Nanobody designs against methylated-DNA--protein-cysteine methyltransferase

Target sequence: MRTEYIDAVLRIAALIPSGRVLAYGDVAEMINNGGPRPIGSVMSHYGDQVPWWRVLRASGRPPEGHDERALAQYRLEQTPLRGKTSGEDSSWRVDIVQARWQPDEQSWLEIDRIADSLEPAVRVLSEPDDLMGS

Starting nanobody, numbered sequentially along the chain: QVQLQESGGGLVQAGGSLRLSCVASGRSIRGMVMVWFRQAPGKERKFVAAINGTKTSAAESVKGRFTISRDNAKNTVHLQMNSLKPEDTAVYYCHSFIGPSFPGYWGKGTQVTVSS

In silico complex, binder last:
Amino acid sequence: MRTEYIDAVLRIAALIPSGRVLAYGDVAEMINNGGPRPIGSVMSHYGDQVPWWRVLRASGRPPEGHDERALAQYRLEQTPLRGKTSGEDSSWRVDIVQARWQPDEQSWLEIDRIADSLEPAVRVLSEPDDLMGS
Amino acid sequence: QVQLQESGGGLVQAGGSLRLSCVASGRSIRGMVMVWFRQAPGKERKFVAAINGTKTSAAESVKGRFTISRDNAKNTVHLQMNSLKPEDTAVYYCHSFIGPSFPGYWGKGTQVTVSS
Repeated sequence: MRTEYIDAVLRIAALIPSGRVLAYGDVAEMINNGGPRPIGSVMSHYGDQVPWWRVLRASGRPPEGHDERALAQYRLEQTPLRGKTSGEDSSWRVDIVQARWQPDEQSWLEIDRIADSLEPAVRVLSEPDDLMGS
Repeated sequence: QVQLQESGGGLVQAGGSLRLSCVASGRSIRGMVMVWFRQAPGKERKFVAAINGTKTSAAESVKGRFTISRDNAKNTVHLQMNSLKPEDTAVYYCHSFIGPSFPGYWGKGTQVTVSS
């Protein structure tokens, strides 16, 4: 996976405000480069220094394998949750409809700048998907 | 490698208080999220309280009764437990992490038993 792609995904994740979230598909649309699966891979492998819990599955479920860690962060940020959040069972999820970040104009300018840094190799379908298909 | 050691558990009567400590070694806890979990026999491990920097949160069932704090100089996290109830009986575990690729660490736990 290319370094400039990884950096772009992490920089977008870093923009998400406390208490807000994006789905993997939202990030993929913002950078207009590939689908949601590579976003999840970047967050899982490189997300230690960004608010990784704020990028999650469209269902509102946290990043796979990190339920307890993500719950702690959502509680610390008062992220809107659904289900039993007392820790009495594992049925909770993020209320993504309520929690989804709606970027303001200034944030969209920064998102566009990040996406533009991923410049035109994105139109070459034989390179990114073929390399990642293994 | 980080090792976490909990202490301060024991037997206490309902309405009493205990103070749990979690001492870390091998790495500073500065910059880490520190969390207390608890597990009663036959039940899932459950969130109790978390601290990251100066921000804290507690589960609704313990809010107002339990307070989490940290002492970075002593590399220690505390859980002050007041107005204890029999329902608080569990093994309490300290957990630390930064992010998804960080291995995360768990203590071995300390037993808290609240008699009626």

All structures and outcomes here are computed predictions, and none is a laboratory measurement.

Design 1. The predicted effect of A58Y/G99D on binding is negative. In the parent, here the starting nanobody, both positions bind through their backbones: framework-adjacent A58 in CDR2 hydrogen bonds to target R75, and G99 in CDR3 to target R69. The variant adopts a different pose without these bonds, in which Y58 only grazes target R69 and D99 lies loosely against target R75 and T85. The larger side chains may not fit the original arrangement, but their effects cannot be separated. Neither change is kept.

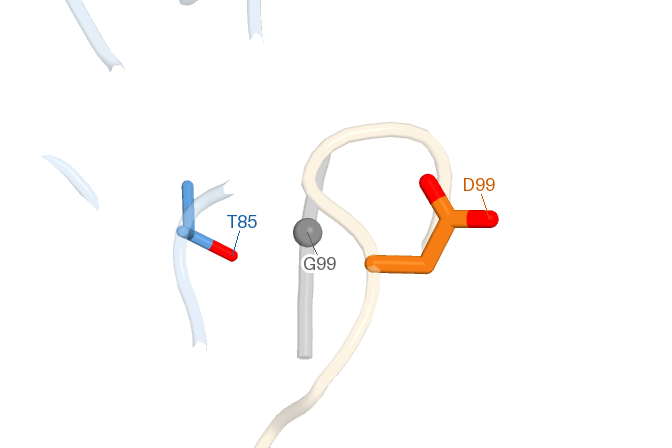
G99D near target T85, with the old binder laid onto the new pose; the old side chain is gray, the new one orange and target residues blue. The close-ups each come from a single predicted structure, whose polar contacts are dashed; the text goes by what most predictions agree on, which may be fewer bonds.

Design 2. The binder with I51Y/G99K is predicted to be a much weaker hit than the parent. I51 in CDR2 has only a glancing contact with target L76, while G99 supplies the backbone bond to target R69. The variant cannot be placed reliably on the target, so its contacts are unknown. A long, positive lysine near R69 could be unfavorable, as could the bulk of tyrosine at 51. The parent stays.

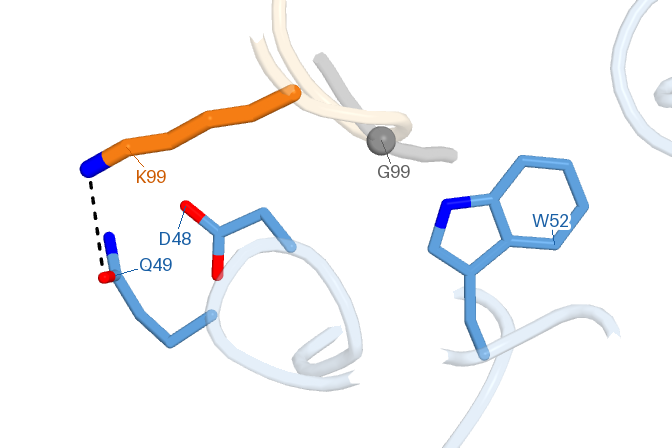
G99K with target D48, Q49 and W52.

Design 3. The N52L variant's predicted engagement with the target intensifies. This CDR2 position lightly touches target Q73 and L76 both before and after the change. Leucine may be a better neighbor for the nonpolar L76 than asparagine is, but the contacts do not explain the gain. Elsewhere, binder P100 even loses its packing against target S44, and binder F102 its backbone bond to target D48. N52L is carried forward.

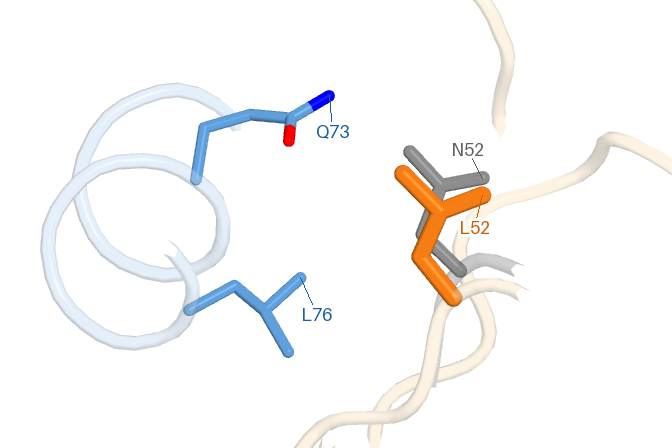
N52L with target Q73 and L76.

Design 4. Following P100G/S101K, the binder is predicted to bind much more weakly. In the parent's CDR3, P100 rests against target G47, D48, W52 and H66, and S101 hydrogen bonds to target D48 and to the backbone of target S44. The variant gives up that network: G100 makes a backbone bond to target R69, which binder G99 loses, and K101 simply leans on target S44. A new hydrogen bond from binder S57 to target R75 does not compensate. The loop probably suffers from losing proline's ring, serine's short-range bonds, or both. The changes are dropped.

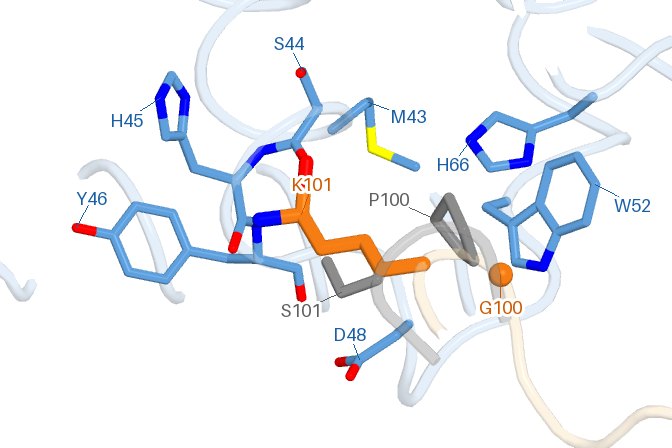
P100G/S101K among target residues including S44, D48, W52 and H66.

Design 5. The expected effect of A58E/F97W/S101H on binding is strongly negative. All three positions work in the parent: A58 bonds to target R75, F97 in CDR3 lies across target R69, A72 and Q73, and S101 bonds to target S44 and D48. No dependable arrangement emerges for the variant. Every replacement is larger than the original, so crowding is plausible, and even the aromatic swap at 97 may be too much for a ring lying flat against a helix. No single change can be blamed, and none is kept.

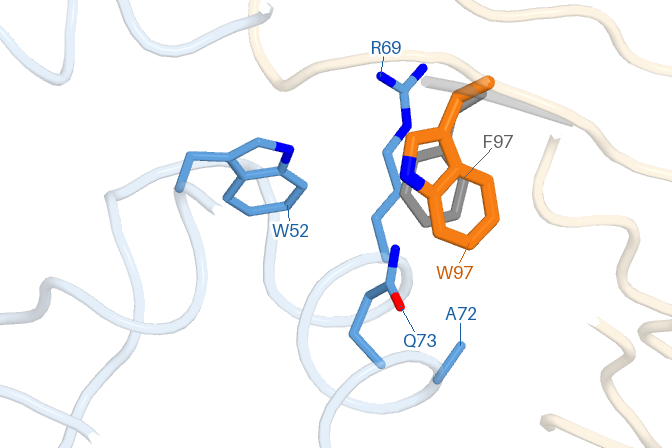
F97W with target W52, R69, A72 and Q73.

Design 6. The binder with V35E/A58V/G99Y is a far weaker predicted hit than the parent. V35 in CDR1 normally meets target A72 in a small nonpolar contact, and A58 and G99 provide the backbone bonds to target R75 and R69. The variant's position on the target is uncertain. Glutamate would put a charge against the methyl group of A72, and tyrosine needs far more room than glycine, though these are only candidate causes. The parent is unchanged.

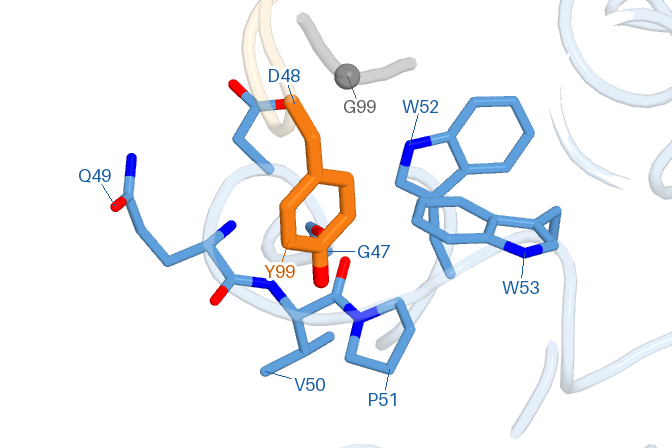
G99Y, laid onto the earlier pose, near target residues including D48, Q49, W52 and W53.

Design 7. The K55S/P103D variant's modelled engagement with the target fades sharply. K55 in CDR2 lies against target L76, presumably through the hydrocarbon part of its side chain, and P103 in CDR3 brushes target R69. The variant yields no trustworthy complex. Serine may be too short to cover L76, while aspartate removes proline's restraint on the loop, even if its charge could suit R69. This pair does not reveal which change matters, and it is set aside.

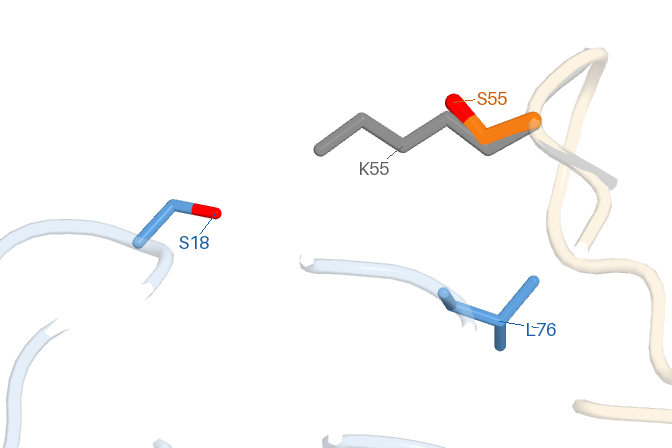
K55S, laid onto the earlier pose, with target S18 and L76.

Design 8. Following I51T/G104H, computed binding is much weaker. Both residues are marginal in the parent's interface, with I51 just reaching target L76 and G104 in CDR3 just reaching target R69. The variant has no well-defined binding mode, and the loss of such light contacts does not explain that. I51 may support the shape of CDR2, or glycine may allow CDR3 a turn that histidine resists. Neither change is kept.

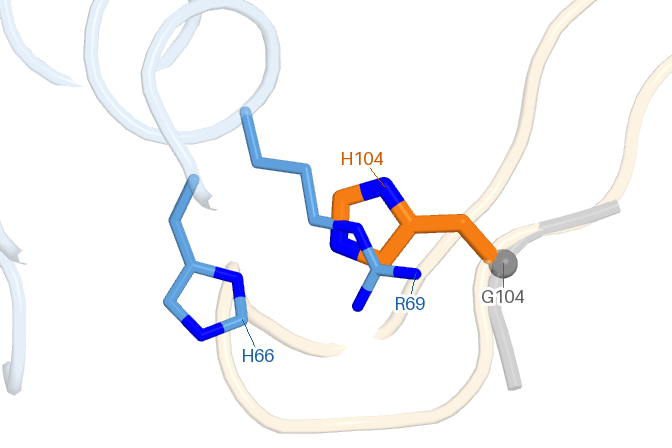
G104H, laid onto the earlier pose, with target H66 and R69.

Design 9. The predicted effect of L52G/S57A/P103D on binding is positive. G52 keeps a faint contact with target L76 but no longer reaches Q73. A57 still sits against target R75 and L76, without serine's hydrogen bond to the R75 backbone, and D103 lightly touches target H66 as well as R69.

The larger difference is a shift in pose. Binder V33 now meets target L76, framework F37 meets target R69, and framework K43 forms a salt bridge with target E88. In exchange, the binder loses the R45 salt bridge to target E68, the A58 bond to target R75 and the F97 contact with target A72. Smaller CDR2 side chains may let the nanobody settle differently on the helix, but the credit belongs to the combination. P103D, also present in design 7, is evidently acceptable in this setting. All three changes enter the parent.

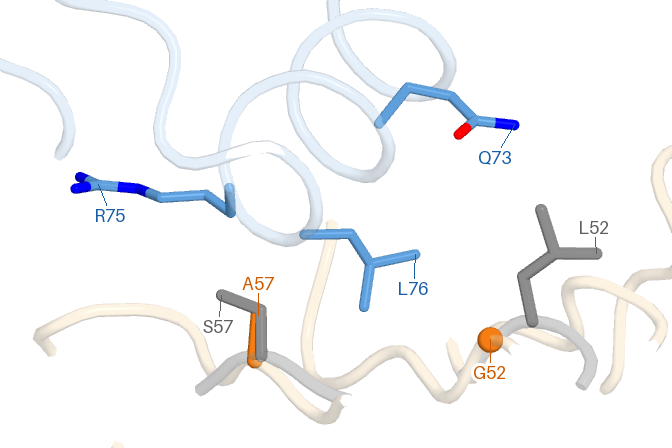
L52G/S57A with target Q73, R75 and L76.

Design 10. The binder with P100G is predicted to be a weaker hit than the parent. In the shifted pose, P100 only skims target D48, and G100 similarly skims D48 and Q49. The clearer loss is nearby, where binder F97 comes off target W52. With its present neighbors, proline may help hold CDR3 in a shape that brings these aromatic rings together. The parent keeps P100.

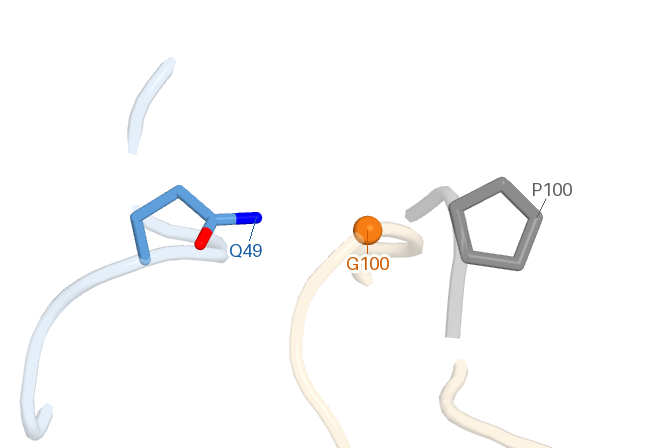
P100G with target Q49.

Design 11. The G99N/P100G variant's predicted engagement with the target intensifies. G99 in the parent makes a backbone bond to target Q49, whereas N99 has only light contact with target D48 and Q49. Position 100 remains a faint neighbor of D48. These contacts do not account for the improvement.

Since P100G alone is unfavorable on the same parent, G99N is what turns the result around, although it is never tested without G100. Moving the glycine along by one position may give the loop a more suitable turn, with a modest, neutral amide beside the target's polar loop. Both changes are carried forward.

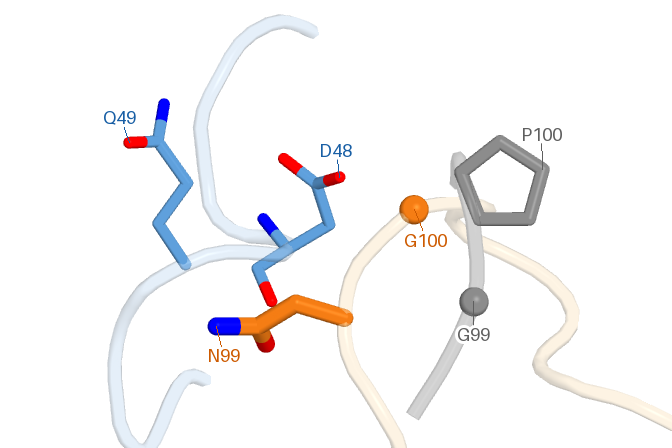
G99N/P100G near target D48 and Q49, with the old binder laid onto the new pose.

Design 12. Following S101K, the binder is expected to bind much more weakly. S101 has a slight contact with target D48. K101 grazes target D48, Q49, W52 and R69, but forms no salt bridge with D48 despite the opposite charges. The binder regains the R45 bridge to target E68 and the A58 bond to target R75, and N99 bonds to target Q73. However, V33 leaves target Q73, F37 leaves target R69 and K43 no longer rests on target E88.

The long side chain appears to push the binder back toward its earlier seating. Designs 4 and 5 also enlarge position 101 and fare poorly, which fits a preference for a small residue here. S101 stays.

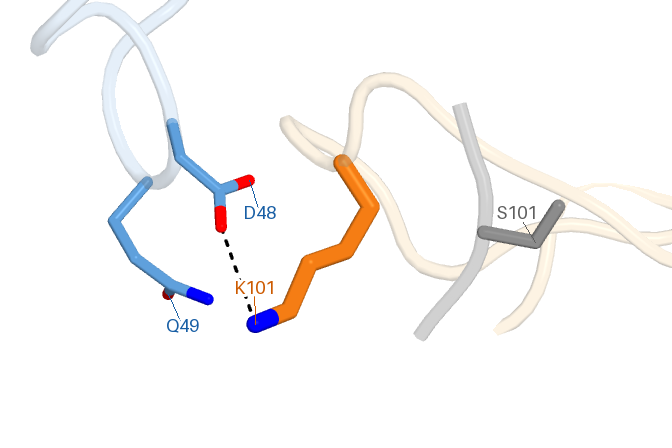
S101K near target D48 and Q49, with the old binder laid onto the new pose.

Design 13. The computed effect of G53R on binding is strongly negative. Binder G53 in CDR2 has no consistent contact with the target, yet the arginine variant cannot be positioned with any certainty. No lost contact explains this. Glycine may be needed for the turn of the loop, or added positive charge may be unwelcome on a surface facing target arginines. The change is dropped.

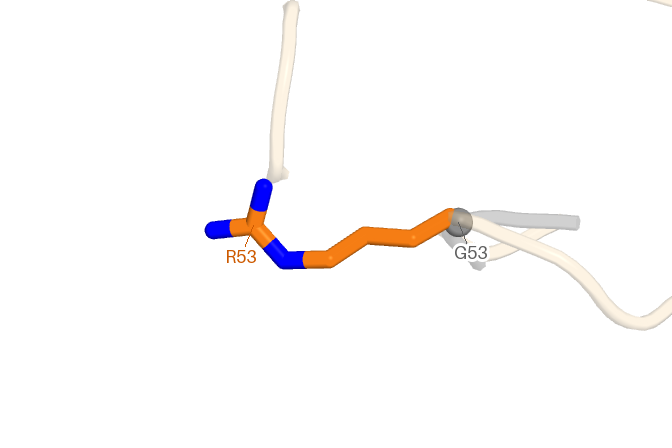
G53R, laid onto the earlier pose, with no target residue close enough to be drawn.

Design 14. The binder with V35L/G52A is a far weaker predicted hit than the parent. V35 fits against target A72 and G52 just touches target L76, while the variant gives no reliable placement. Each change adds only one carbon, so the current fit may leave little spare room. Position 52 accepted leucine in the earlier pose, which casts some suspicion on V35L, but neither change is isolated. The parent stands.

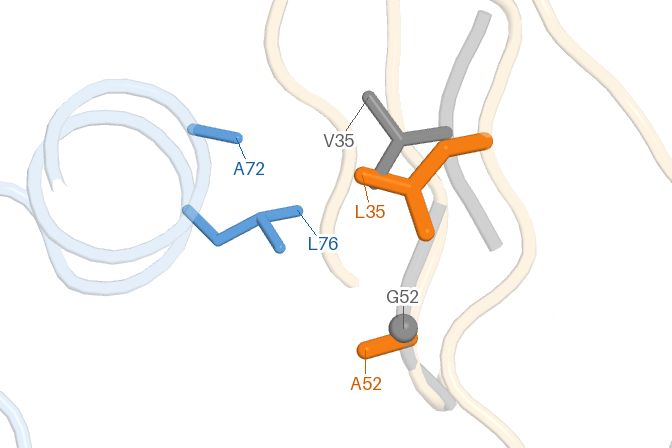
V35L/G52A with target A72 and L76.

Design 15. The A50P/G52N/F102T variant's modelled engagement with the target falls away steeply. In the parent, A50 sits against target L76 with G52 at the edge of that contact. F102 covers target D48 and W52 and bonds through its backbone to target R69. The variant's binding mode is unresolved. Threonine cannot replace the aromatic surface against W52, and proline could distort the strand leading into CDR2. G52N restores the starting residue, though in a different context. None of these changes is kept.

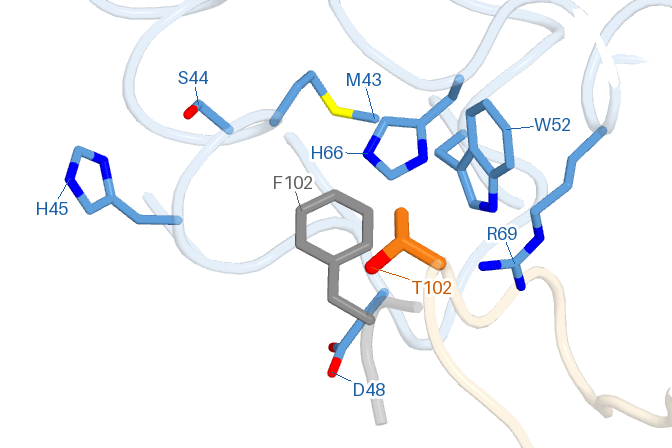
F102T among target residues including D48, W52, H66 and R69.

Design 16. Following T54E, the binder is predicted to bind about as strongly as before. Neither threonine nor glutamate at this CDR2 position makes a lasting contact with the target. The side chain probably faces solvent, where a charge costs little and gains little. The parent retains T54.

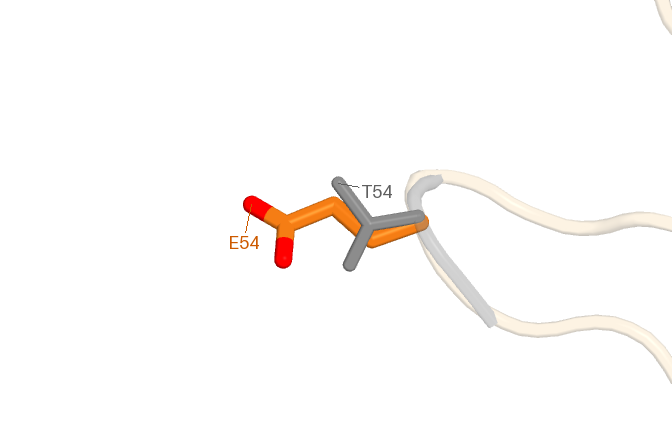
T54E, with no target residue close enough to be drawn.

The best design overall is design 11, which differs from the start by N52G/S57A/G99N/P100G/P103D. Its predicted binding is far better than that of the starting nanobody, and its interface is modelled with confidence.

Final sequence: QVQLQESGGGLVQAGGSLRLSCVASGRSIRGMVMVWFRQAPGKERKFVAAIGGTKTAAAESVKGRFTISRDNAKNTVHLQMNSLKPEDTAVYYCHSFINGSFDGYWGKGTQVTVSS

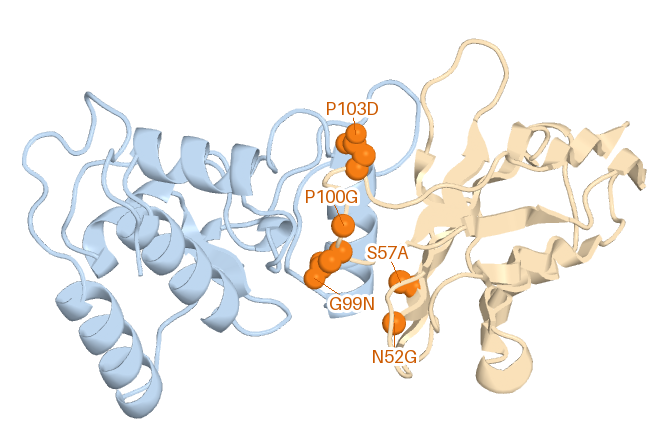
The whole final complex, with the target pale blue, the binder pale orange and side chains that differ from the start as orange spheres.

The predictions favor a binder that covers the target helix spanning E68 to L76 with closely fitting, mostly nonpolar side chains. Binder V35 meets target A72, and F47 lies over target L71, A72 and R75 while its backbone bonds to E68. Binder V33, A50, A57 and the long chain of K55 surround target L76. Target R69 is held by binder F37, H95, F97 and W106 and by the backbone of F102. The rings of F97 and F102 also reach target W52, with F97 extending to W53 and F102 to D48. At the edge, framework lysines suit the acidic residues, with binder K43 paired to target E88 and K46 to target E68.

In the loops, the predictions favor glycine at binder position 53, a small residue at 101, N99 together with G100, and G52, A57 and D103 as a set. Position 54 tolerates glutamate without benefit. The clearest changes to avoid are G53R, S101K and P100G without G99N. Replacing V35, I51, K55, F97 or F102, or putting a charged or bulky residue at 99, also looks risky, although that evidence comes only from combined changes.